# Fitting a helical minibinder to a Nocardia EndoU nuclease

How does a helical protein grip a surface where exposed charges sit beside greasy side chains? Nonpolar groups gain from being covered, while charged groups pay for the water they lose. That is the problem posed by this site on a bacterial EndoU nuclease domain-containing protein from Nocardia.

The target sequence: MTQGSEDYILGKHIKDAANYDASKGTWPDGTTGEDLDDLAEAAENSPARGPNKDGNFEREIDAGKTIGSVPEQLGGHVTTRYKVVTDRFGGVITMYPIP

The starting 80-residue minibinder: SVPEIVAKLDAIERGVTAAEAGYAADGDKRALERRSHDISFLITDASETMDRQSPGPELHDRANSLKSRLWSLLDRAARQ

Here is the predicted structure of the unmutated complex.
């Protein structure tokens, strides 16, 4: 995925990030762009659902290991599952842990 | 805030306008694909902001119109 996508994701889905989105899951402190690249690549094996209301495609995948936490309004528990959102050409838009 | 959402929609509109003009000028599908990816970031950000703030229908209608312009452009390019 592009550096711009990585910066966007890390700016919204890490706790204490400048644009942190508390309504979504959270990646662990110290998550790198390389970590996100690996998770996005793994998600390619999951069937896409879409398009959503924004014209993008969503893949949900279970990593089989803890990769982050759910939103605090859902208890903030660790999770093995995450979502990857791509445009129609497969370019990653965003990704975050899910319940 | 409404002014924040308007600024995000303005940025989307500039992106879509540039994508339409650029593709009309040279028919470059790869350049259009790259522009579309950047616009999709802006759309996602605006959509999430509107989901949190629940503005009136006018801003949602504007967003839907801009999305439709982009999708129409992409669909036309796919046929050529």
């Amino acid at each position: 995925m592009t550096q711009g996508s990585e910066d966007y994701i890390l700016g919204k889905h890490i706790k204490d990030a400048a644009n942190y989105d508390a309504s979504k899951g959270t990646w662990p402190d110290g998550t790198t762009g390389e970590d996100l690249d690996d998770l996005a690549e793994a998600a390619e094996n999951s069937p896409a659902r879409g398009p959503n209301k924004d014209g993008n495609f969503e893949r949900e995948i279970d990593a089989g290991k803890t990769i982050g936490s759910v939103p605090e309004q859902l208890g903030g528990h660790v999770t093995t599952r995450y979502k990857v959102v791509t445009d129609r050409f497969g370019g990653v838009i965003t990704m975050y842990p899910i319940p | 805030s409404v002014p924040e959402i308007v600024a995000k929609l303005d940025a989307i509109e500039r992106g879509v306008t540039a994508a339409e003009a650029g593709y009309a000028a040279d028919g470059d599908k790869r350049a259009l694909e790259r522009r579309s990816h950047d616009i999709s970031f802006l759309i996602t950000d605006a959509s999430e902001t509107m989901d949190r703030q629940s503005p009136g229908p006018e801003l949602h209608d504007r967003a839907n119109s801009l999305k439709s312009r982009l999708w129409s452009l992409l669909d036309r390019a796919a046929r050529q």

The binder meets the site with its helices 2 and 3. Each candidate carries one mutation and is compared with the parent, the best design so far. All structures and outcomes here are computed, by modelling each complex and assessing its interface, and none is measured.

## Helices 2 and 3

Problem: What does p.Ala63Ser do in helix 3?

Solution: It is predicted to be neutral, and the parent stays. Neither alanine nor serine keeps a steady contact with the target, so the added hydroxyl apparently has no partner there.

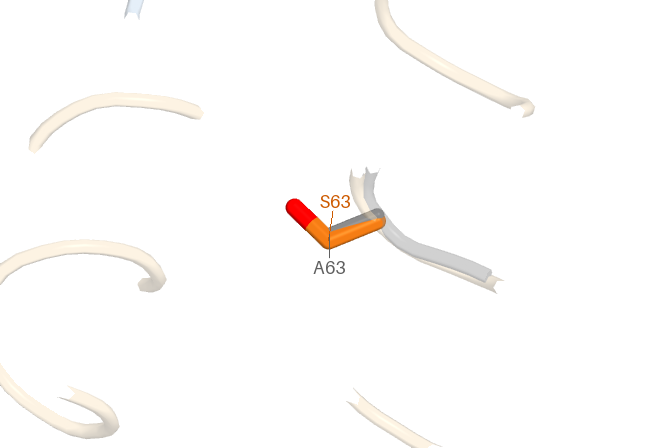
The p.Ala63Ser site, with the old side chain gray and the new one orange; target residues, blue in these close-ups, are too distant to appear. In every panel, a dashed line is a polar contact in that particular model; the text goes by what most predictions agree on, which may be fewer bonds.

Problem: Does p.Asp38Glu, a longer acid in helix 2, matter?

Solution: Predicted affinity holds level, and the mutation is set aside. Neither acid engages the target consistently. Next door, binder His37 gains a hydrogen bond to target Asp87 and a contact with Val92, to no evident benefit.

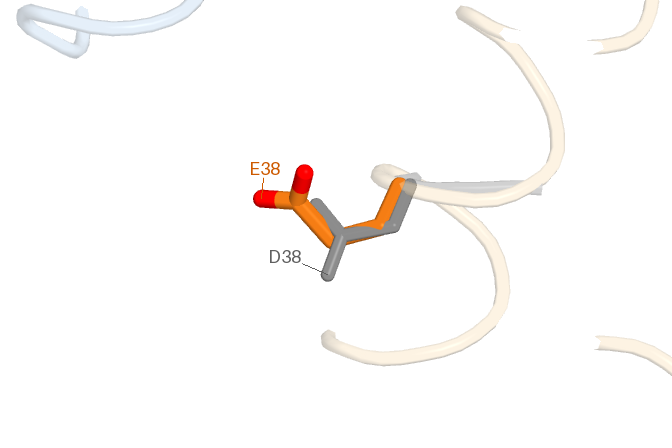
The p.Asp38Glu site, with no target residue near enough to draw.

Problem: What about shortening an acid in helix 2 with p.Glu48Asp?

Solution: Predicted affinity rises, and this candidate becomes the parent. Both acids form salt bridges with target Lys12 and Lys24 while lying near the like-charged Asp21. Binder His37 also gains contact with target Ile93. The unchanged pairings do not explain the gain, though a shorter, less flexible side chain may settle more easily here.

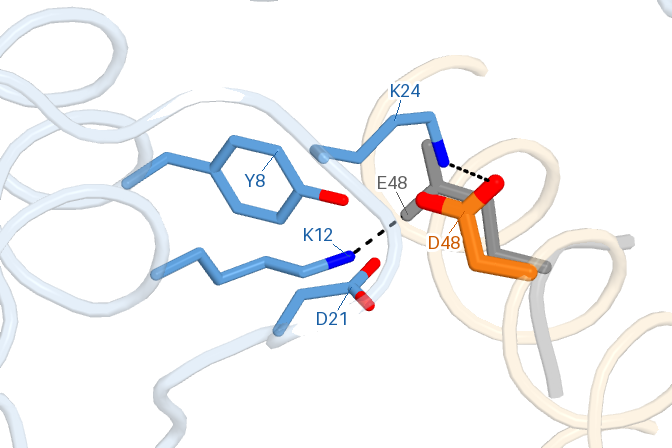
The p.Glu48Asp mutation among target Tyr8, Lys12, Asp21 and Lys24.

## The target's loops at Phe89 and Asp54

Problem: How does helix 3 take p.Leu74Phe?

Solution: Predicted affinity falls sharply. Like leucine, phenylalanine rests against target Arg88 and Phe89, but binder Asp75 loses its salt bridge with Arg88. The rigid ring probably fits this loop less well than leucine's compact branch, and the lost bridge may be a symptom of that.

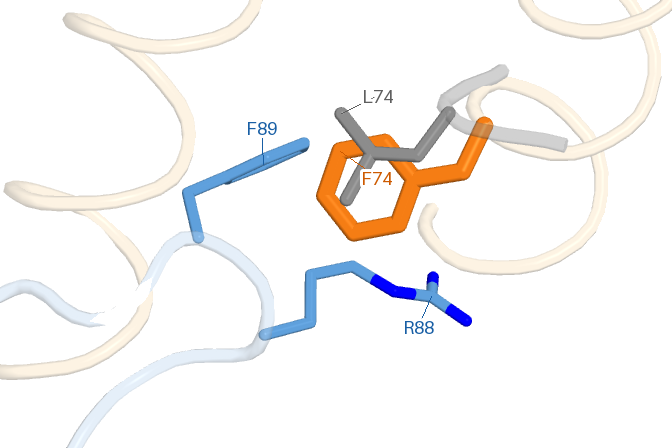
The p.Leu74Phe mutation beside target Arg88 and Phe89.

Problem: What follows from p.Glu33Leu, which removes a charge from helix 2?

Solution: The mutation is predicted to be harmful. Both side chains lean on target Phe89, while binder His37 trades its contact with target Ile93 for a hydrogen bond to Asp87. An aromatic neighbour might seem to invite leucine, but this spot may be exposed enough to prefer a polar group.

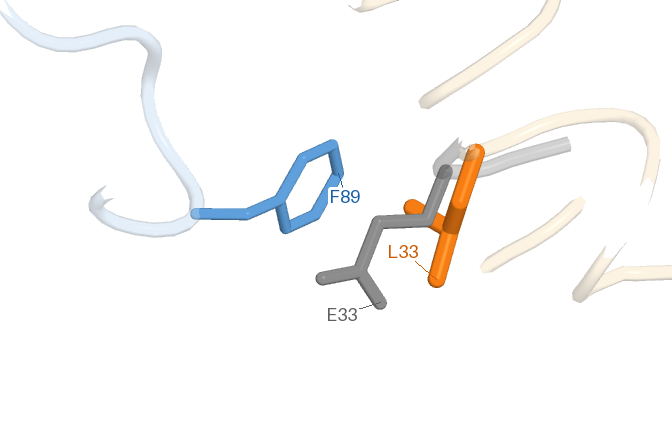
The p.Glu33Leu mutation next to target Phe89.

Problem: And p.Ile43Ala, a smaller side chain in helix 2?

Solution: It is predicted to be strongly deleterious. Isoleucine lies against target Asp54, which alanine hardly reaches, and binder Lys67 loses its hydrogen bond to the backbone of target Lys53. Isoleucine's bulk plausibly supports this loop where polar groups can meet it.

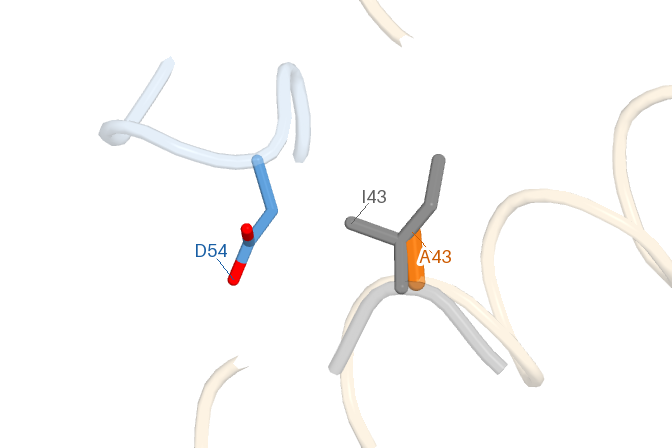
The p.Ile43Ala mutation facing target Asp54.

## The strand at target Ile93 and the loops around it

Problem: What happens with p.Ser40Pro, within helix 2?

Solution: Predicted affinity falls. Proline keeps serine's contact with target Ile93 and adds Asp87. However, binder His37 lets go of target Gly91 and Ile93 and loses its hydrogen bond to the Val92 backbone. Proline lacks the amide hydrogen that a helix relies on, so it may distort the turn carrying His37.

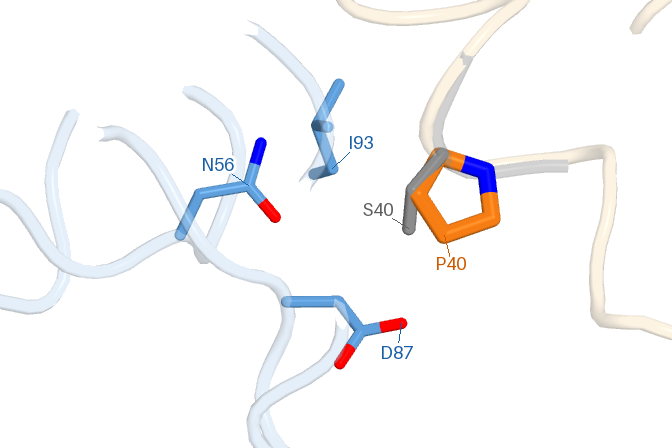
The p.Ser40Pro mutation near target Asn56, Asp87 and Ile93.

Problem: How does p.Ser40Tyr fare at the same position?

Solution: This mutation is predicted to be deleterious too. Tyrosine leaves target Ile93 for Gly55, Asp87 and Arg88. Binder His37 also loses Ile93, and binder Asp45 loses a salt bridge with target Lys12. The ring seems too large for the space and may nudge the helix off the strand.

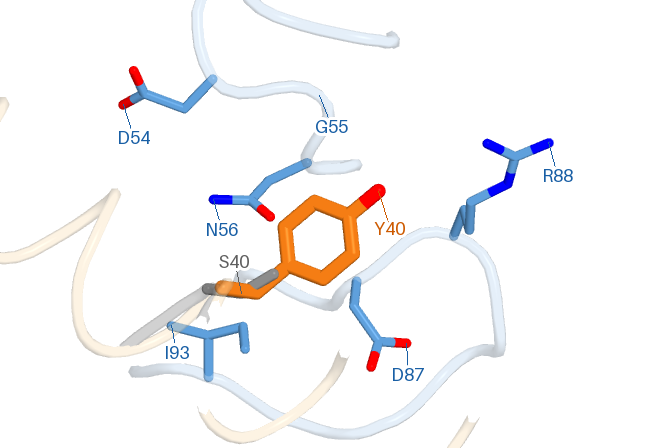
The p.Ser40Tyr mutation amid target Gly55, Asp87, Arg88 and Ile93.

Problem: What does p.Glu33Asp make of position 33?

Solution: It is predicted to be harmless, and the parent stays. Aspartate touches target Phe89 as glutamate does, while binder His37 swaps its hydrogen bond from the target's Val92 backbone to Asp87. Set beside the leucine result, this suggests that polarity or charge matters more here than length.

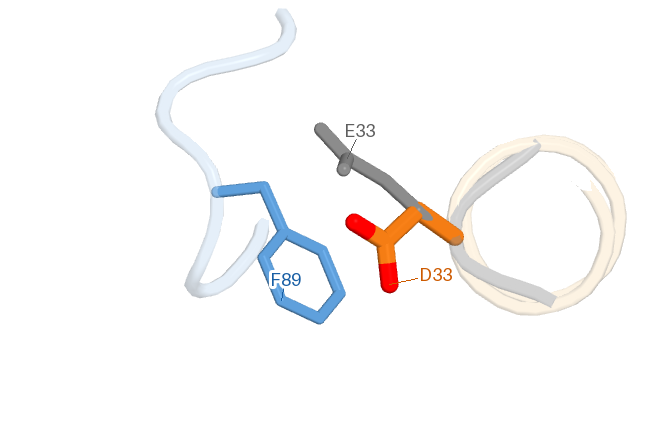
The p.Glu33Asp mutation alongside target Phe89.

Problem: Does p.Trp71Phe, a smaller aromatic in helix 3, change things?

Solution: Predicted affinity barely moves, so tryptophan remains. It covers target Lys53, Asp54 and Gly55, and phenylalanine retains the latter two. A single ring appears sufficient against this loop, where glycine leaves the backbone accessible.

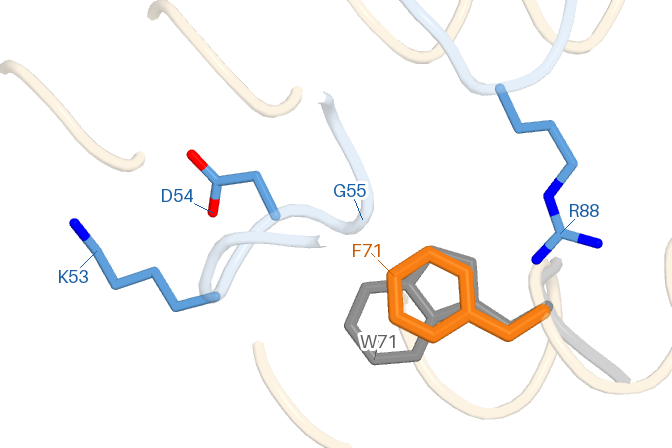
The p.Trp71Phe mutation with target Lys53, Asp54, Gly55 and Arg88.

## The charged loops and the middle of helix 2

Problem: What does a positive charge bring in p.Ile43Arg?

Solution: Predicted affinity falls steeply. Arginine keeps isoleucine's contact with target Asp54, adds a salt bridge to it and hydrogen-bonds to the Lys53 backbone. Yet binder Lys67 loses its own bridge to Asp54, and binder Trp71 shifts off that residue, gaining target Pro51 and Arg88. Arginine seems to displace existing partners and, like alanine, fails to reproduce isoleucine's fit.

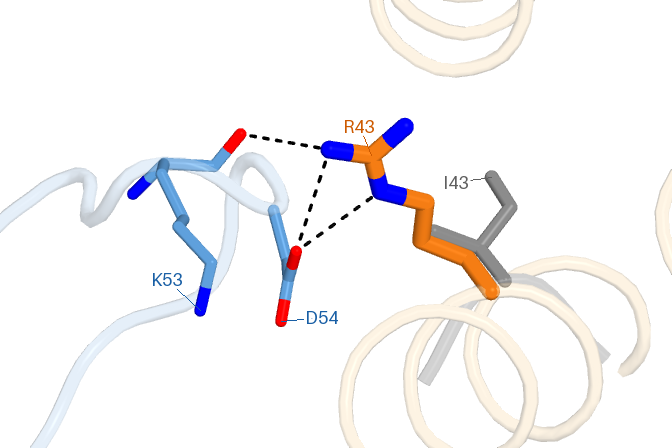
The p.Ile43Arg mutation against target Lys53 and Asp54.

Problem: What comes of reversing a charge in helix 3 with p.Asp75Lys?

Solution: The reversal is predicted to be harmful. Aspartate forms a salt bridge with target Arg88, whereas lysine finds no lasting partner. Besides removing the bridge, the mutation puts a positive charge near the arginine, and that repulsion may be the real cost.

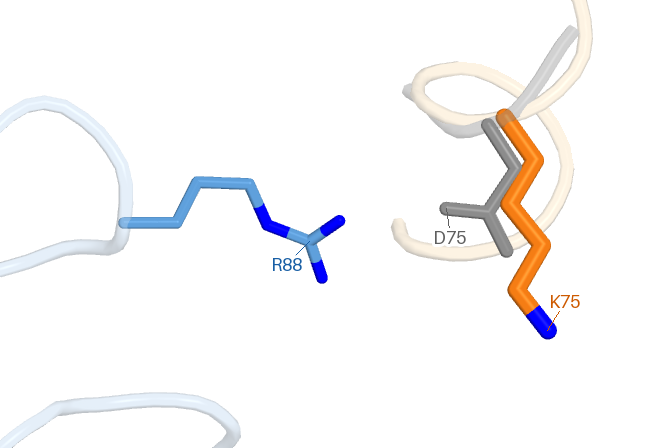
The p.Asp75Lys mutation near target Arg88.

Problem: How does p.Ser40Ala compare with serine?

Solution: It is predicted to be neutral and is not kept. Alanine preserves the contact with target Ile93, although binder His37 again exchanges the target's Val92 backbone for Asp87. With proline and tyrosine in mind, the position seems to need a small residue that a helix tolerates, with the hydroxyl optional.

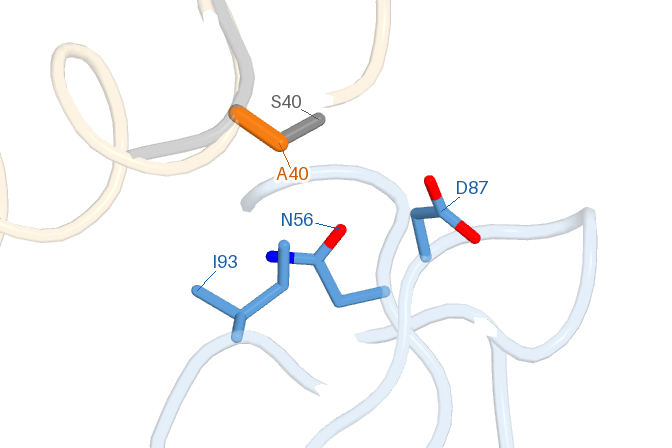
The p.Ser40Ala mutation by target Asn56, Asp87 and Ile93.

Problem: What is the effect of p.Ser47Tyr, further along helix 2?

Solution: A large fall in affinity is predicted. Serine hydrogen-bonds to target Lys53 and Asp54, while tyrosine merely presses against Asp54. The binder also loses the Lys67 bridge to target Asp54, the Asp45 bridge to Lys12 and the Ser40 contact with Ile93. Such scattered losses suggest that the ring wedges a close-fitting interface apart.

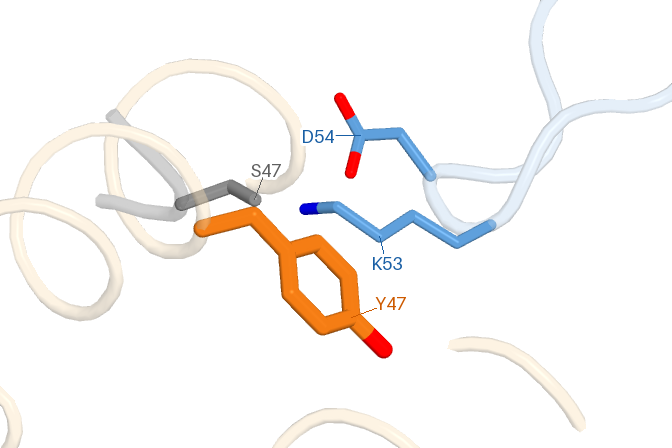
The p.Ser47Tyr mutation at target Lys53 and Asp54.

## The target's N-terminal helix and the flanking sites

Problem: How does helix 2 respond to p.Phe41Ile?

Solution: The mutation is predicted to be beneficial, making this candidate the new parent. Isoleucine meets the same target residues as phenylalanine: Gly4, Ser5 and Tyr8 in the helix, and Ile93 in the strand. Binder His37 gains a contact with target Thr2 and a hydrogen bond to Ser5, although binder Asp45 loses its bridge to Lys12. The smaller hydrophobe may let the two helices nestle closer.

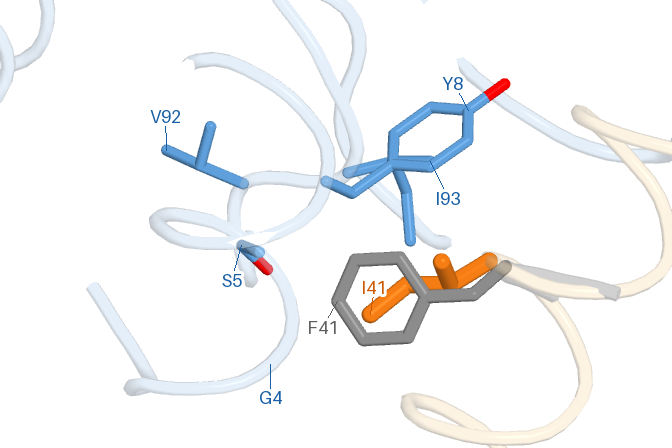
The p.Phe41Ile mutation among target Gly4, Ser5, Tyr8, Val92 and Ile93.

Problem: What does the charge swap p.Arg52Glu do in helix 2?

Solution: Predicted affinity is essentially unchanged, and arginine stays. It pairs with target Asp21 but also sits near the like-charged Lys12, whereas glutamate makes no persistent contact. Losing an attraction and a repulsion together may roughly cancel out.

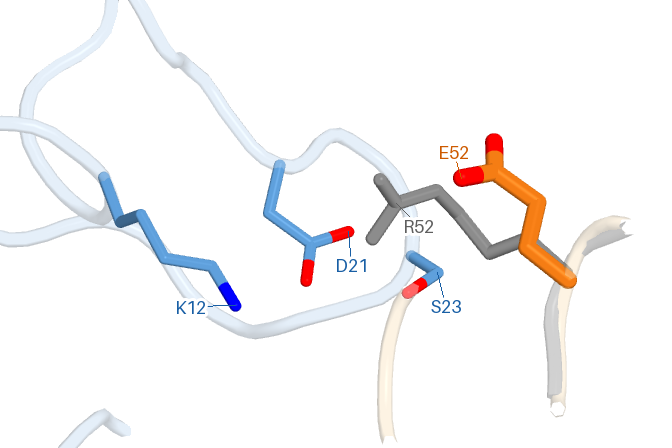
The p.Arg52Glu mutation near target Lys12, Asp21 and Ser23.

Problem: What if p.Asp75Gly removes a helix 3 side chain altogether?

Solution: This is predicted to be harmless, and the parent stands. The salt bridge with target Arg88 disappears, while binder Lys67 gains contact with target Asp54. The bridge looks dispensable in this parent, which supports the inference that lysine's trouble is its positive charge.

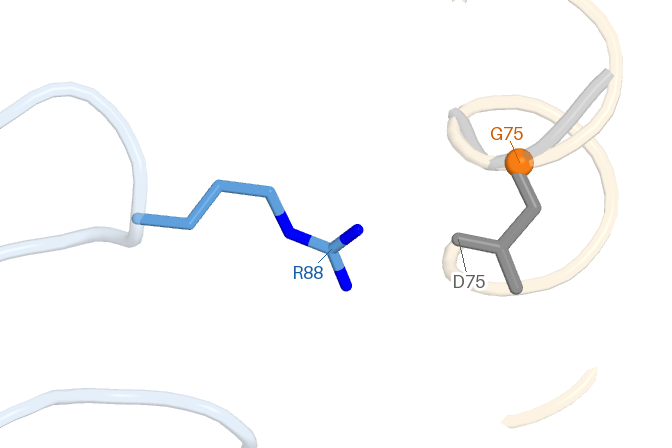
The p.Asp75Gly mutation opposite target Arg88.

Problem: How does the uncharged amide of p.Asp48Asn compare?

Solution: It is predicted to be neutral, so aspartate is retained. Asparagine gives up the bridges to target Lys12 and Lys24 and only grazes Tyr8, Asp21 and Lys24, but it also escapes repulsion from Asp21. Binder Asp45 regains its bridge to Lys12 while losing a backbone hydrogen bond with Tyr8. Short length may therefore count for more than charge at position 48.

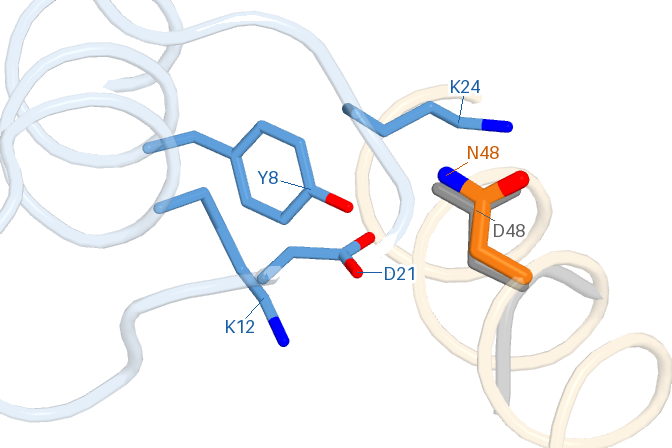
The p.Asp48Asn mutation with target Tyr8, Lys12, Asp21 and Lys24.

Problem: Does p.Glu33Asp behave differently now that the parent carries Ile41?

Solution: Predicted affinity again holds steady, and glutamate stays. Either acid rests against target Phe89, consistent with a position that is indifferent to this change in length.

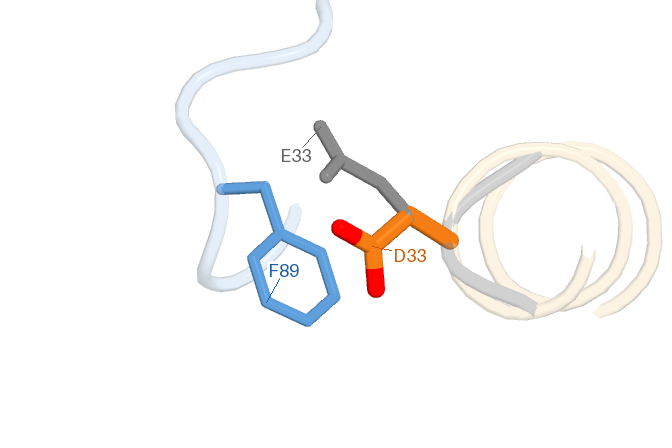
The p.Glu33Asp mutation in the Ile41 parent, beside target Phe89.

## What this target wants

The best design carries p.Glu48Asp and p.Phe41Ile. Its interface is modelled with confidence, and its predicted affinity is far above that of the starting design.

Its sequence: SVPEIVAKLDAIERGVTAAEAGYAADGDKRALERRSHDISILITDASDTMDRQSPGPELHDRANSLKSRLWSLLDRAARQ

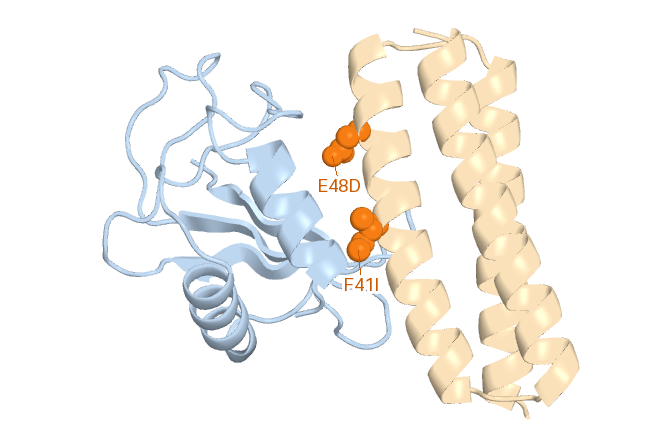
The whole final complex, with the target pale blue, the binder pale orange and the side chains that differ from the start as orange spheres.

The predictions favor close fit over added bulk. Against the target's N-terminal helix and Ile93, they prefer isoleucine to phenylalanine at binder position 41, with serine or alanine at 40. Binder His37 and Thr44 also line this region, though neither is mutated here.

At the target's Lys53–Gly55 loop, they favor isoleucine at binder position 43, a small hydrogen-bonding serine at 47 and either aromatic tried at 71, with binder Lys67 left free to pair with Asp54. At target Arg88 and Phe89, they favor leucine at binder position 74 and an acid at 33. Near target Lys12 and Lys24, binder position 48 does best with a short polar residue, aspartate or asparagine.

Binder positions 38, 52 and 63 tolerate the changes tried. The predictions argue against large rings at 40, 47 and 74, proline at 40, leucine at 33, lysine at 75, and either shrinking Ile43 to alanine or replacing it with arginine, even when that brings a new salt bridge.